# Antibody mutations against bacterial ribosomal protein uS17

The target is the bacterial small ribosomal subunit protein uS17: MSSAANPARGSRKSEIGVVTSDKTAKTRRVEIDRLVSHPKYGKFQRRRTVAIAHDEEQISHAGDLVEIVETRPISKTKHWRVVRVIRSSASASDQADS

The starting antibody Fv, numbered sequentially along its heavy (H:) and light (L:) chains, is: VH: EVQLVESGGGLVQPGGSLRLSCAASGFDLYFHIIHWVRQAPGKGLEWVGWILSRYSFTDYADSVKGRFTISADTSKNTAYLQMNSLRAEDTAVYYCARGSGEDDYWGQGTLVTVSS VL: DIQMTQSPSSLSASVGDRVTITCRASQDVYYFLAWYQQKPGKAPKLLIYSIDNLASGVPSRFSGSGSGTDFTLTISSLQPEDFATYYCQQDYTGRWTFGQGTKVEIK

Structure prediction before any mutation:
């Protein structure tokens, strides 16, 4: 079977985020939280970005910490691929809640 | 420039505790996975665990789970490895490292010796 | 966890020799395979990331290849500064695992 996702030659950015929806078999909603400085006043602001990612091998599930890479558009909104699961929500059951 | 500096190593008796520090500079630790890796004298590399402060997520090698805790103080841009119930097999040089990619960043390591 | 098995554990070679080190993963690690060089008393240094990409500043005599579970590090013409210990490493699961290391010594 092919790999989970190999970035296309000339790949763009990768991001790390949490899967918030896995309702569709090969589509994942991934939330990426960042802390960015305000360009004018230097004050930090939380920025939440949502990426819709393709998960061909269905390796990720809601709650997982994943890496996604930008890729050529798979569909109108799907410009990302899940390339790995960094932390499974199942293994998170060994830690304190939250 | 990106730098990681470990400190806090030393001699400790079995059953004791020790806290190591990994001071980061040149980048914001909050956004990057920081790994701890150890190397016993004359032996290979063994992954210990990691922290991603952004989500307060950690993971640990089975050999240290329950005894070691990784934390961070993002206001000091520093990660910590709290080691409890230390054993002779925990004797090693401890490195902190920022993940792989085109470039890696490792500290110089800090020696922990667990001996009576 | 994913086990990484390196071969050989050590080798002796002369300057100019072609050196090949192999690494086998217990399961598919896709592109999340790296090679590190370590000299005594120093931290590991990344040589190869994502199977076959040279890290910054690494000479072109180093190359990586492989796929799935079988990977190879090649040094096309060994230089005096290449006598070191080499480790393969997977980062697919986020839980890094390393091969046991291959010590390359001068003959």
């Amino acid at each position: 079977m092919s790999s989970a996702a190999n970035p296309a030659r000339g790949s763009r950015k990768s991001e790390i985020g949490v899967v918030t929806s896995d309702k569709t078999a090969k589509t994942r909603r991934v939330e990426i939280d960042r802390l960015v400085s305000h360009p004018k006043y230097g004050k930090f602001q939380r920025r939440r970005t949502v990426a819709i990612a393709h998960d061909e091998e269905q390796i990720s599930h809601a709650g997982d910490l994943v890496e996604i890479v930008e890729t050529r558009p798979i569909s109108k909104t799907k410009h990302w691929r899940v390339v790995r699961v960094i932390r499974s929500s199942a293994s998170a059951s060994d830690q304190a809640d939250s | 420039e990106v730098q990681l500096v470990e400190s806090g190593g030393g001699l400790v008796q079995p059953g004791g505790s020790l806290r190591l520090s990994c001071a980061a500079s040149g980048f914001d630790l909050y956004f990057h996975i920081i790994h701890w890796v150890r190397q016993a004298p004359g032996k290979g590399l063994e992954w210990v665990g990691w922290i991603l402060s952004r989500y307060s997520f950690t993971d640990y090698a089975d050999s240290v789970k329950g005894r070691f805790t990784i934390s961070a103080d993002t206001s000091k841009n520093t990660a910590y490895l709290q080691m409890n119930s230390l054993r002779a097999e925990d004797t090693a040089v401890y490195y902190c490292a920022r993940g792989s990619g085109e470039d890696d960043y490792w500290g110089q390591g800090t020696l922990v010796t667990v001996s009576s | 966890d994913i086990q990484m098995t390196q071969s050989p554990s050590s080798l002796s070679a002369s300057v100019g020799d072609r050196v090949t080190i192999t690494c086998r993963a217990s399961q598919d690690v896709y592109y999340f395979l790296a090679w590190y060089q370590q000299k005594p008393g120093k931290a590991p240094k990344l040589l190869i990331y994502s199977i076959d990409n040279l890290a910054s500043g690494v000479p072109s005599r180093f190359s990586g290849s492989g796929s799935g579970t079988d990977f190879t590090l090649t040094i096309s013409s060994l230089q005096p500064e290449d006598f070191a210990t080499y480790y393969c490493q997977q980062d697919y699961t986020g839980r890094w695992t390393f091969g046991q290391g291959t010590k390359v010594e001068i003959k």

All structures and changes in binding are computed predictions, and none is confirmed by measurement.

## 1. H:L52Y and H:G101F

H:L52Y enlarges a CDR-H2 leucine that rests on target L65, and H:G101F replaces a CDR-H3 glycine with no steady contact. Computed binding goes down sharply. The variant cannot be placed reliably; tyrosine may crowd L65, but either mutation could be responsible.

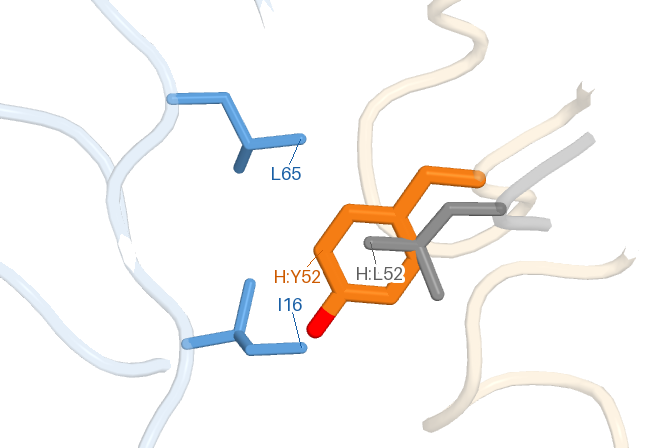
H:L52Y near target I16 and L65, with the old side chain gray, the new one orange and target residues blue. Only one of the repeated predictions is pictured each time, with dashes for its possible hydrogen bonds; the text goes by what most predictions agree on, which may be fewer bonds.

## 2. H:R54E, H:Y55R, H:D59E and L:G94M

H:Y55 covers target V18 and L65 and hydrogen-bonds to the D33 backbone. The other contacts are faint: H:R54 with I16, I32 and D33, H:D59 with Q95, and L:G94 with R84 and I86. These mutations are expected to hurt badly. No dependable pose emerges, perhaps because charge replaces a ring over hydrophobic residues.

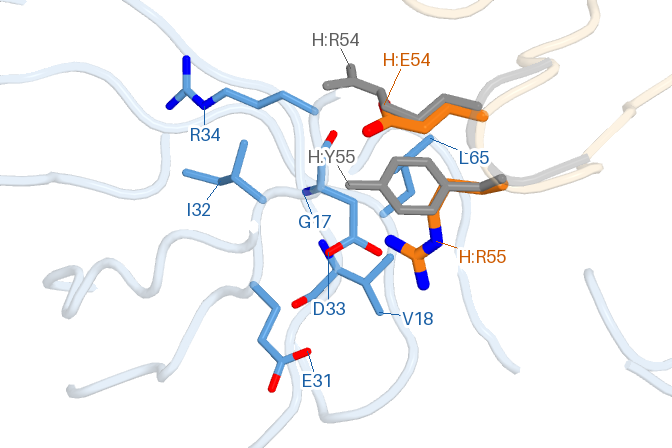
H:Y55R and H:R54E overlaid on the earlier pose, near target V18, D33 and L65.

## 3. H:I33F and H:G101F

Phenylalanine replaces both H:I33, which lies against target I86, and the noncontacting H:G101. A much weaker binder is expected. Its placement is uncertain, leaving no contacts to explain the loss.

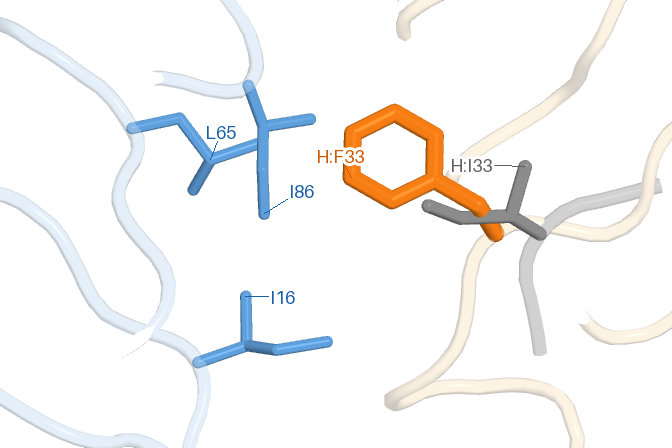
H:I33F beside target I16, L65 and I86.

## 4. H:F31W, H:W50V, H:L52M and H:F57Y

All four original residues meet the target: H:F31 at R34 and L35, H:W50 at I86 and R87, H:L52 at L65, and H:F57 at V18, L65 and R87. Their replacement is expected to reduce affinity greatly. The pose is unresolved; shrinking tryptophan while reshaping other contacts may spoil the hydrophobic fit.

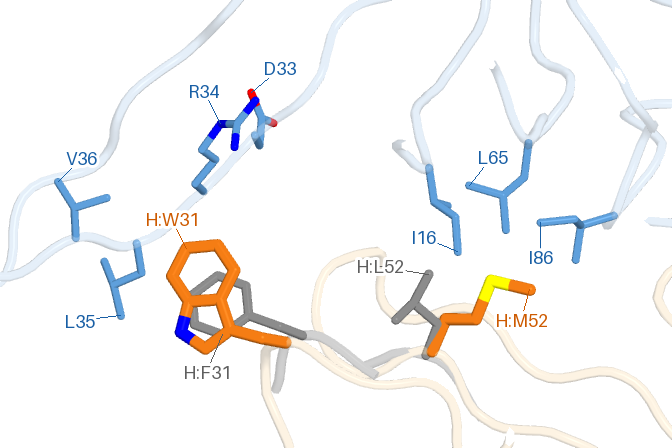
H:F31W and H:L52M overlaid on the earlier pose, near target R34, L35 and L65.

## 5. H:F31D and H:I33F

In CDR-H1, aspartate replaces the ring against target R34 and L35, while phenylalanine replaces the isoleucine on I86. Computed binding goes up, and this variant becomes the running best.

H:D31 hydrogen-bonds to the L35 backbone, and H:F33 spans I16, L65 and I86, plausibly filling that hydrophobic patch better. H:W50 gains L65, and H:R54 bonds to the I16 backbone, though close to the like-charged R34. H:I33F also appears in step 3, so its value seems to depend on accompanying mutations.

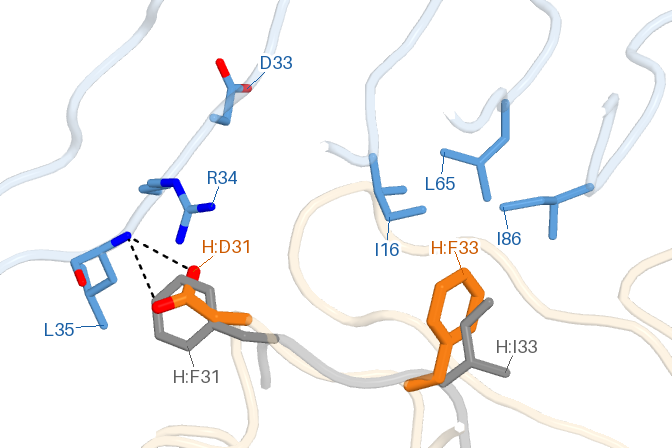
H:I33F and H:F31D with target I16, L35, L65 and I86.

## 6. H:D31E, H:S100L, H:G101F and H:D103I

The aspartate bonded to the target's L35 backbone is lengthened, and three CDR-H3 residues without steady contacts become hydrophobic. The combination is expected to enhance affinity and is carried forward.

H:E31 keeps the hydrogen bond, lies against R34 and L35, and forms a salt bridge with R34, probably through its longer reach. H:L100 meets I16, H:F101 covers R9, S14, I16 and E67, and H:D28 gains L35; H:I103 makes no steady contact. Charge pairing and added burial may both contribute. H:G101F is evidently acceptable here, despite steps 1 and 3.

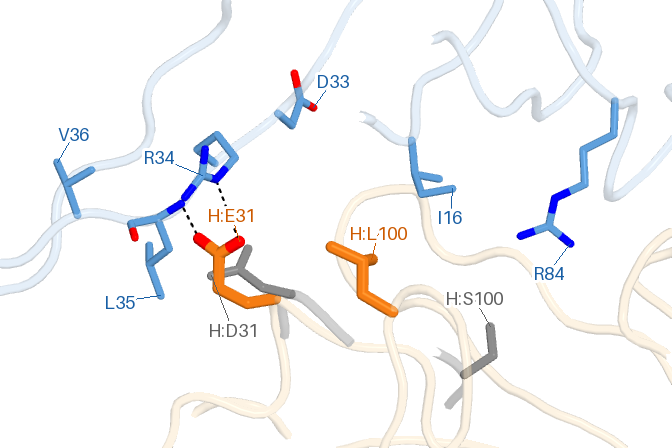
H:D31E and H:S100L near target I16, R34 and L35.

## 7. H:F33R and L:G94S

H:F33 sits on target I16, L65 and I86, and L:G94 shares a backbone hydrogen bond with I86. Computed binding goes down steeply, and the running best stands. With no trustworthy pose, one can only infer that a charge suits this nonpolar patch poorly.

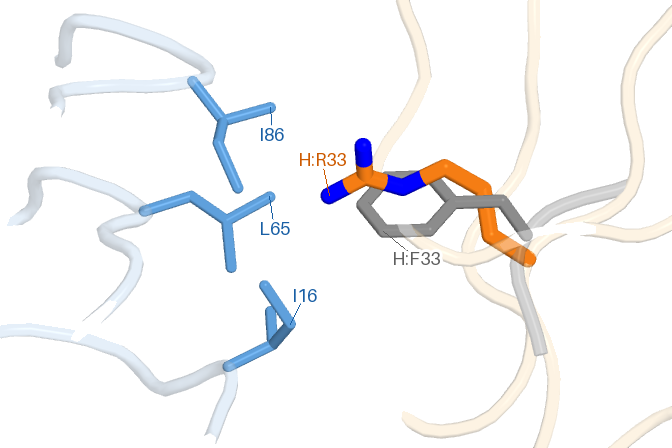
H:F33R overlaid on the earlier pose, by target I16, L65 and I86.

## 8. L:Y30I and L:T93I

Isoleucine replaces L:Y30, currently without a steady contact, and L:T93, which grazes target R84, V85 and I86. Computed binding is essentially unchanged, and neither mutation is kept. L:I30 stays free and L:I93 only brushes V85 and I86, so presumably little extra surface is buried.

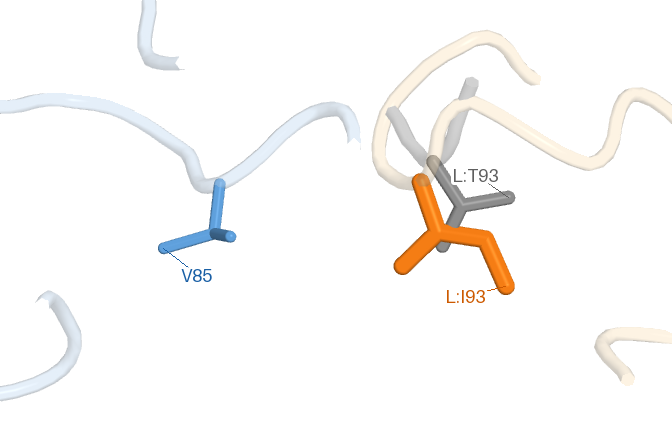
L:T93I next to target V85.

## 9. H:F57G and L:F32Y

H:F57G removes the ring on target V18, L65 and R87, while L:F32Y adds a hydroxyl to the ring on R9, V83 and R84. The pair is expected to hurt.

Glycine barely reaches R87, and L:Y32 hydrogen-bonds to E67 but retains only R84 of its former partners. The pose shifts: H:Y55 gains packing and a backbone bond at I16 but loses its E31 bond, while H:R54 loses I16 and H:D28 loses L35. The new bonds apparently cannot repay these losses.

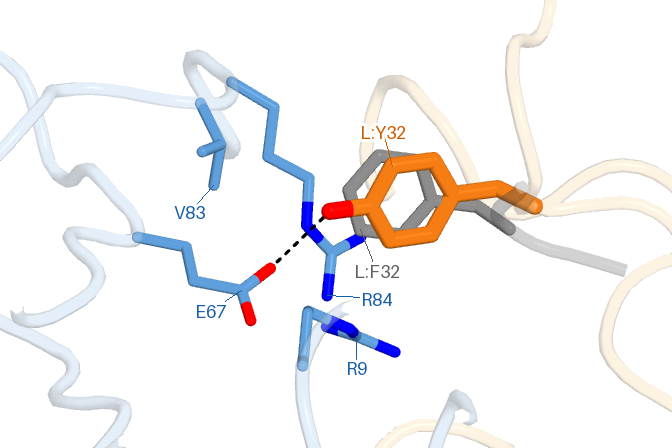
L:F32Y among target R9, E67, V83 and R84.

## 10. H:Y30R, L:F32P, L:Y92G and L:R95K

Three rings are removed: H:Y30 from target L35 and R46, L:F32 from R9, V83 and R84, and L:Y92 from R84. L:R95 has no steady partner. The variant is expected to be a far weaker binder and lacks a credible pose. Lost aromatic packing and a new positive charge near R46 are plausible causes.

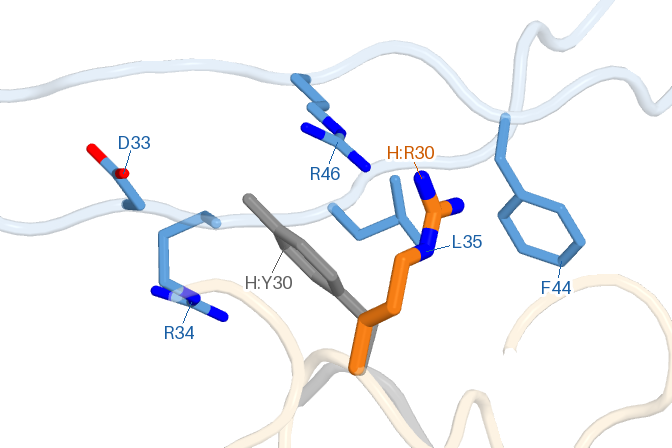
H:Y30R overlaid on the earlier pose, near target R34, L35 and R46.

## 11. H:F57W, L:F32Y, L:Y92Q and L:T93D

This step alters the rings on target V18, L65 and R87 (H:F57), on R9, V83 and R84 (L:F32), and on R84 (L:Y92), plus the lightly touching L:T93. A large drop in affinity is expected.

H:W57 keeps its partners and adds D64. However, L:Y32 holds only R84, L:Q92 skims R84 and V85, and L:D93 skims V85 and I86. Thinner light-chain packing may explain the decline.

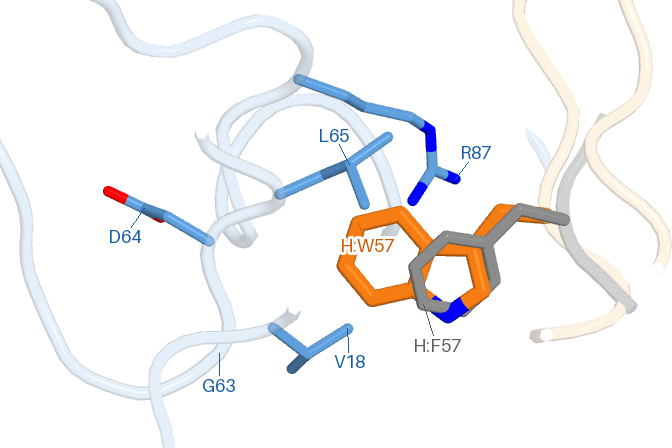
H:F57W with target V18, D64, L65 and R87.

## 12. H:D59H and L:Y92D

H:D59 only brushes target Q95, whereas L:Y92 lies against R84. Computed binding goes down heavily, with no reliable pose. Although aspartate could pair with arginine, R84 may favor a ring here, consistent with steps 10 and 11.

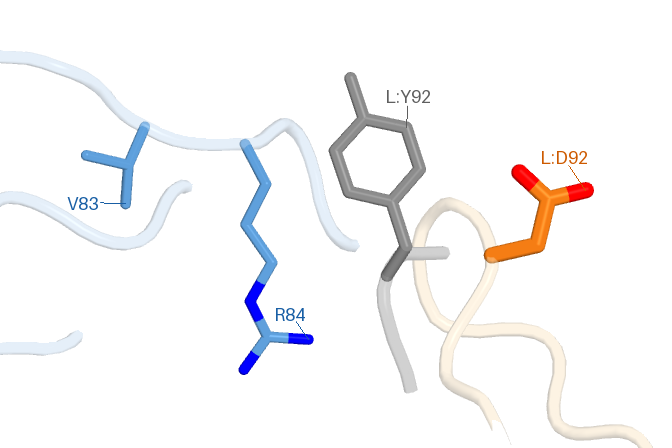
L:Y92D overlaid on the earlier pose, beside target V83 and R84.

## 13. H:R54Y and H:D59P

H:R54 rests on target D33 and bonds to the I16 and D33 backbones, despite the nearby positive R34; H:D59 grazes Q95. The mutations are expected to reduce affinity severely.

H:Y54 lies on R34 without those bonds, and H:P59 brushes D94. The pose moves, removing packing of H:D28 on L35, H:Y30 on R46 and H:E31 on R34. The arginine's bonds may outweigh its repulsion, though proline could also distort the backbone.

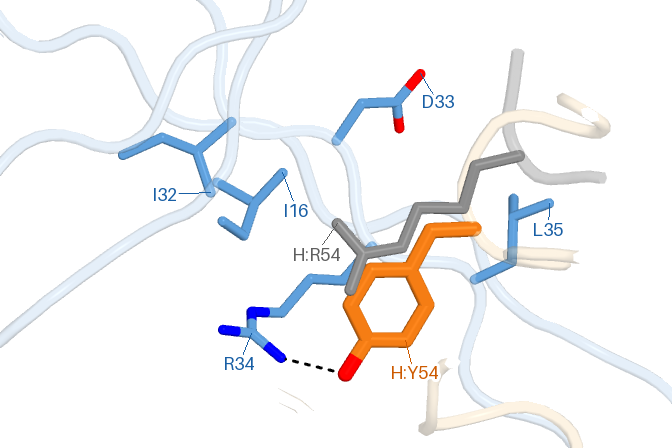
H:R54Y near target I16, D33 and R34.

## 14. H:Y55H, H:L100M, L:Y31H and L:G94L

H:Y55 covers target G17, V18, D33 and L65 and bonds to the E31 and D33 backbones. H:L100 meets I16, L:Y31 grazes V69 and V83, and L:G94 bonds to the I86 backbone. A far weaker binder is expected. Its pose is uncertain, but histidine probably cannot match tyrosine's reach and coverage.

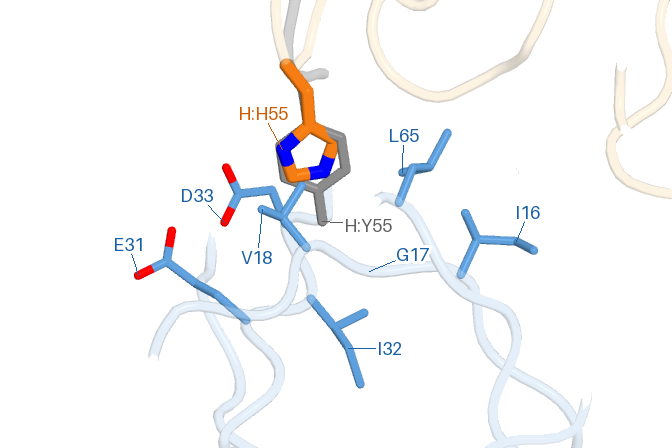
H:Y55H overlaid on the earlier pose, near target V18, E31, D33 and L65.

## 15. L:Y30D and L:S50E

Acidic residues replace L:Y30, which has no steady contact, and L:S50, which just reaches target R9. This is expected to hurt greatly. No convincing pose forms, and the sparse original contacts do not explain why.

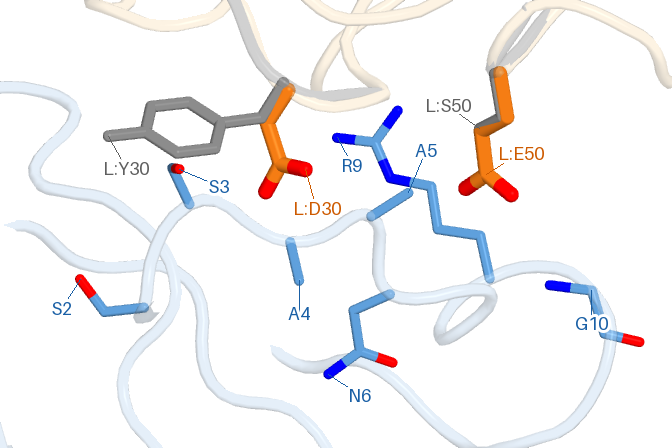
L:S50E and L:Y30D overlaid on the earlier pose, near target A4, N6 and R9.

## 16. H:R54Y, H:F57V, H:T58K and H:F101Y

H:R54 bonds to the target's I16 and D33 backbones, and the H:T58 backbone bonds to R87. H:F57 covers V18, L65 and R87, and H:F101 covers R9, S14, I16 and E67. Computed binding goes down sharply, and placement becomes unreliable. Lost hydrogen bonds, reduced packing and a lysine near R87 could each contribute.

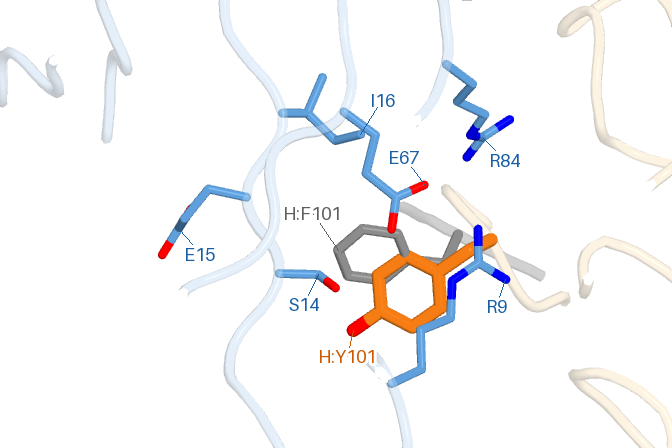
H:F101Y overlaid on the earlier pose, by target R9, S14, I16 and E67.

## 17. H:H32Y and H:D104S

Neither H:H32 in CDR-H1 nor H:D104 in CDR-H3 touches the target steadily. The pair is expected to help and joins the running best. The new residues also lack steady contacts, and the only addition places H:E102 near the like-charged target E67. Contacts therefore do not explain the gain; an effect on loop shape is possible.

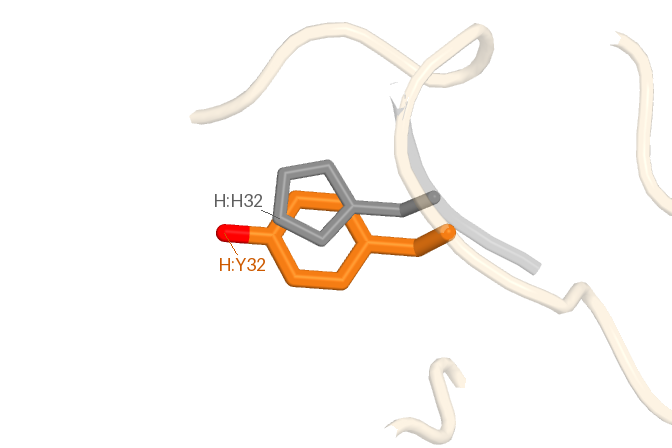
H:H32Y, with no target residue close enough to be drawn.

## The final design and the target's preferences

The best design overall comes from step 17: VH: EVQLVESGGGLVQPGGSLRLSCAASGFDLYEYFIHWVRQAPGKGLEWVGWILSRYSFTDYADSVKGRFTISADTSKNTAYLQMNSLRAEDTAVYYCARGLFEISYWGQGTLVTVSS VL: DIQMTQSPSSLSASVGDRVTITCRASQDVYYFLAWYQQKPGKAPKLLIYSIDNLASGVPSRFSGSGSGTDFTLTISSLQPEDFATYYCQQDYTGRWTFGQGTKVEIK

It carries H:F31E, H:H32Y, H:I33F, H:S100L, H:G101F, H:D103I and H:D104S, with the light chain unchanged. Its interface is confidently modelled, and it is expected to be a far stronger binder than the starting antibody.

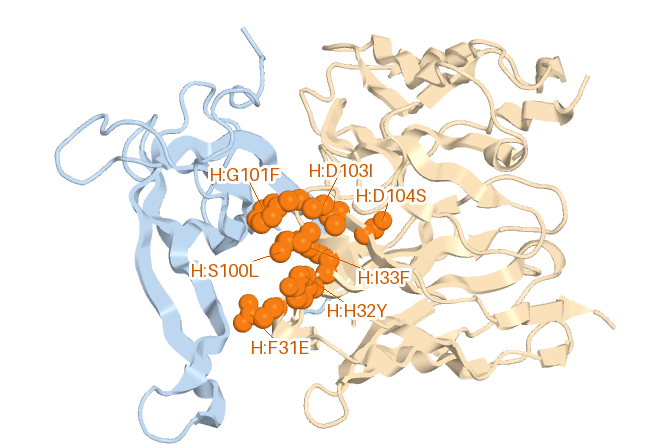
The final complex, with the target pale blue, the binder pale orange and side chains that differ from the start as orange spheres.

Because every step combines mutations, preferences at single positions remain inferences. The predictions favor large hydrophobic side chains over target I16, V18, L65 and I86, supplied by H:F33, H:W50, H:L52, H:Y55, H:F57, H:L100 and H:F101. Around this core, they favor backbone hydrogen bonds from H:R54 and H:Y55, and glutamate at H:31 against R34 and L35, flanked by H:Y30. Target R84 is best served by the L:D91 salt bridge together with the rings of L:F32 and L:Y92.

The predictions disfavor placing charge on the hydrophobic patch, shrinking the contacting rings, replacing H:R54 or L:G94, and adding acidic residues simply because a target arginine is nearby.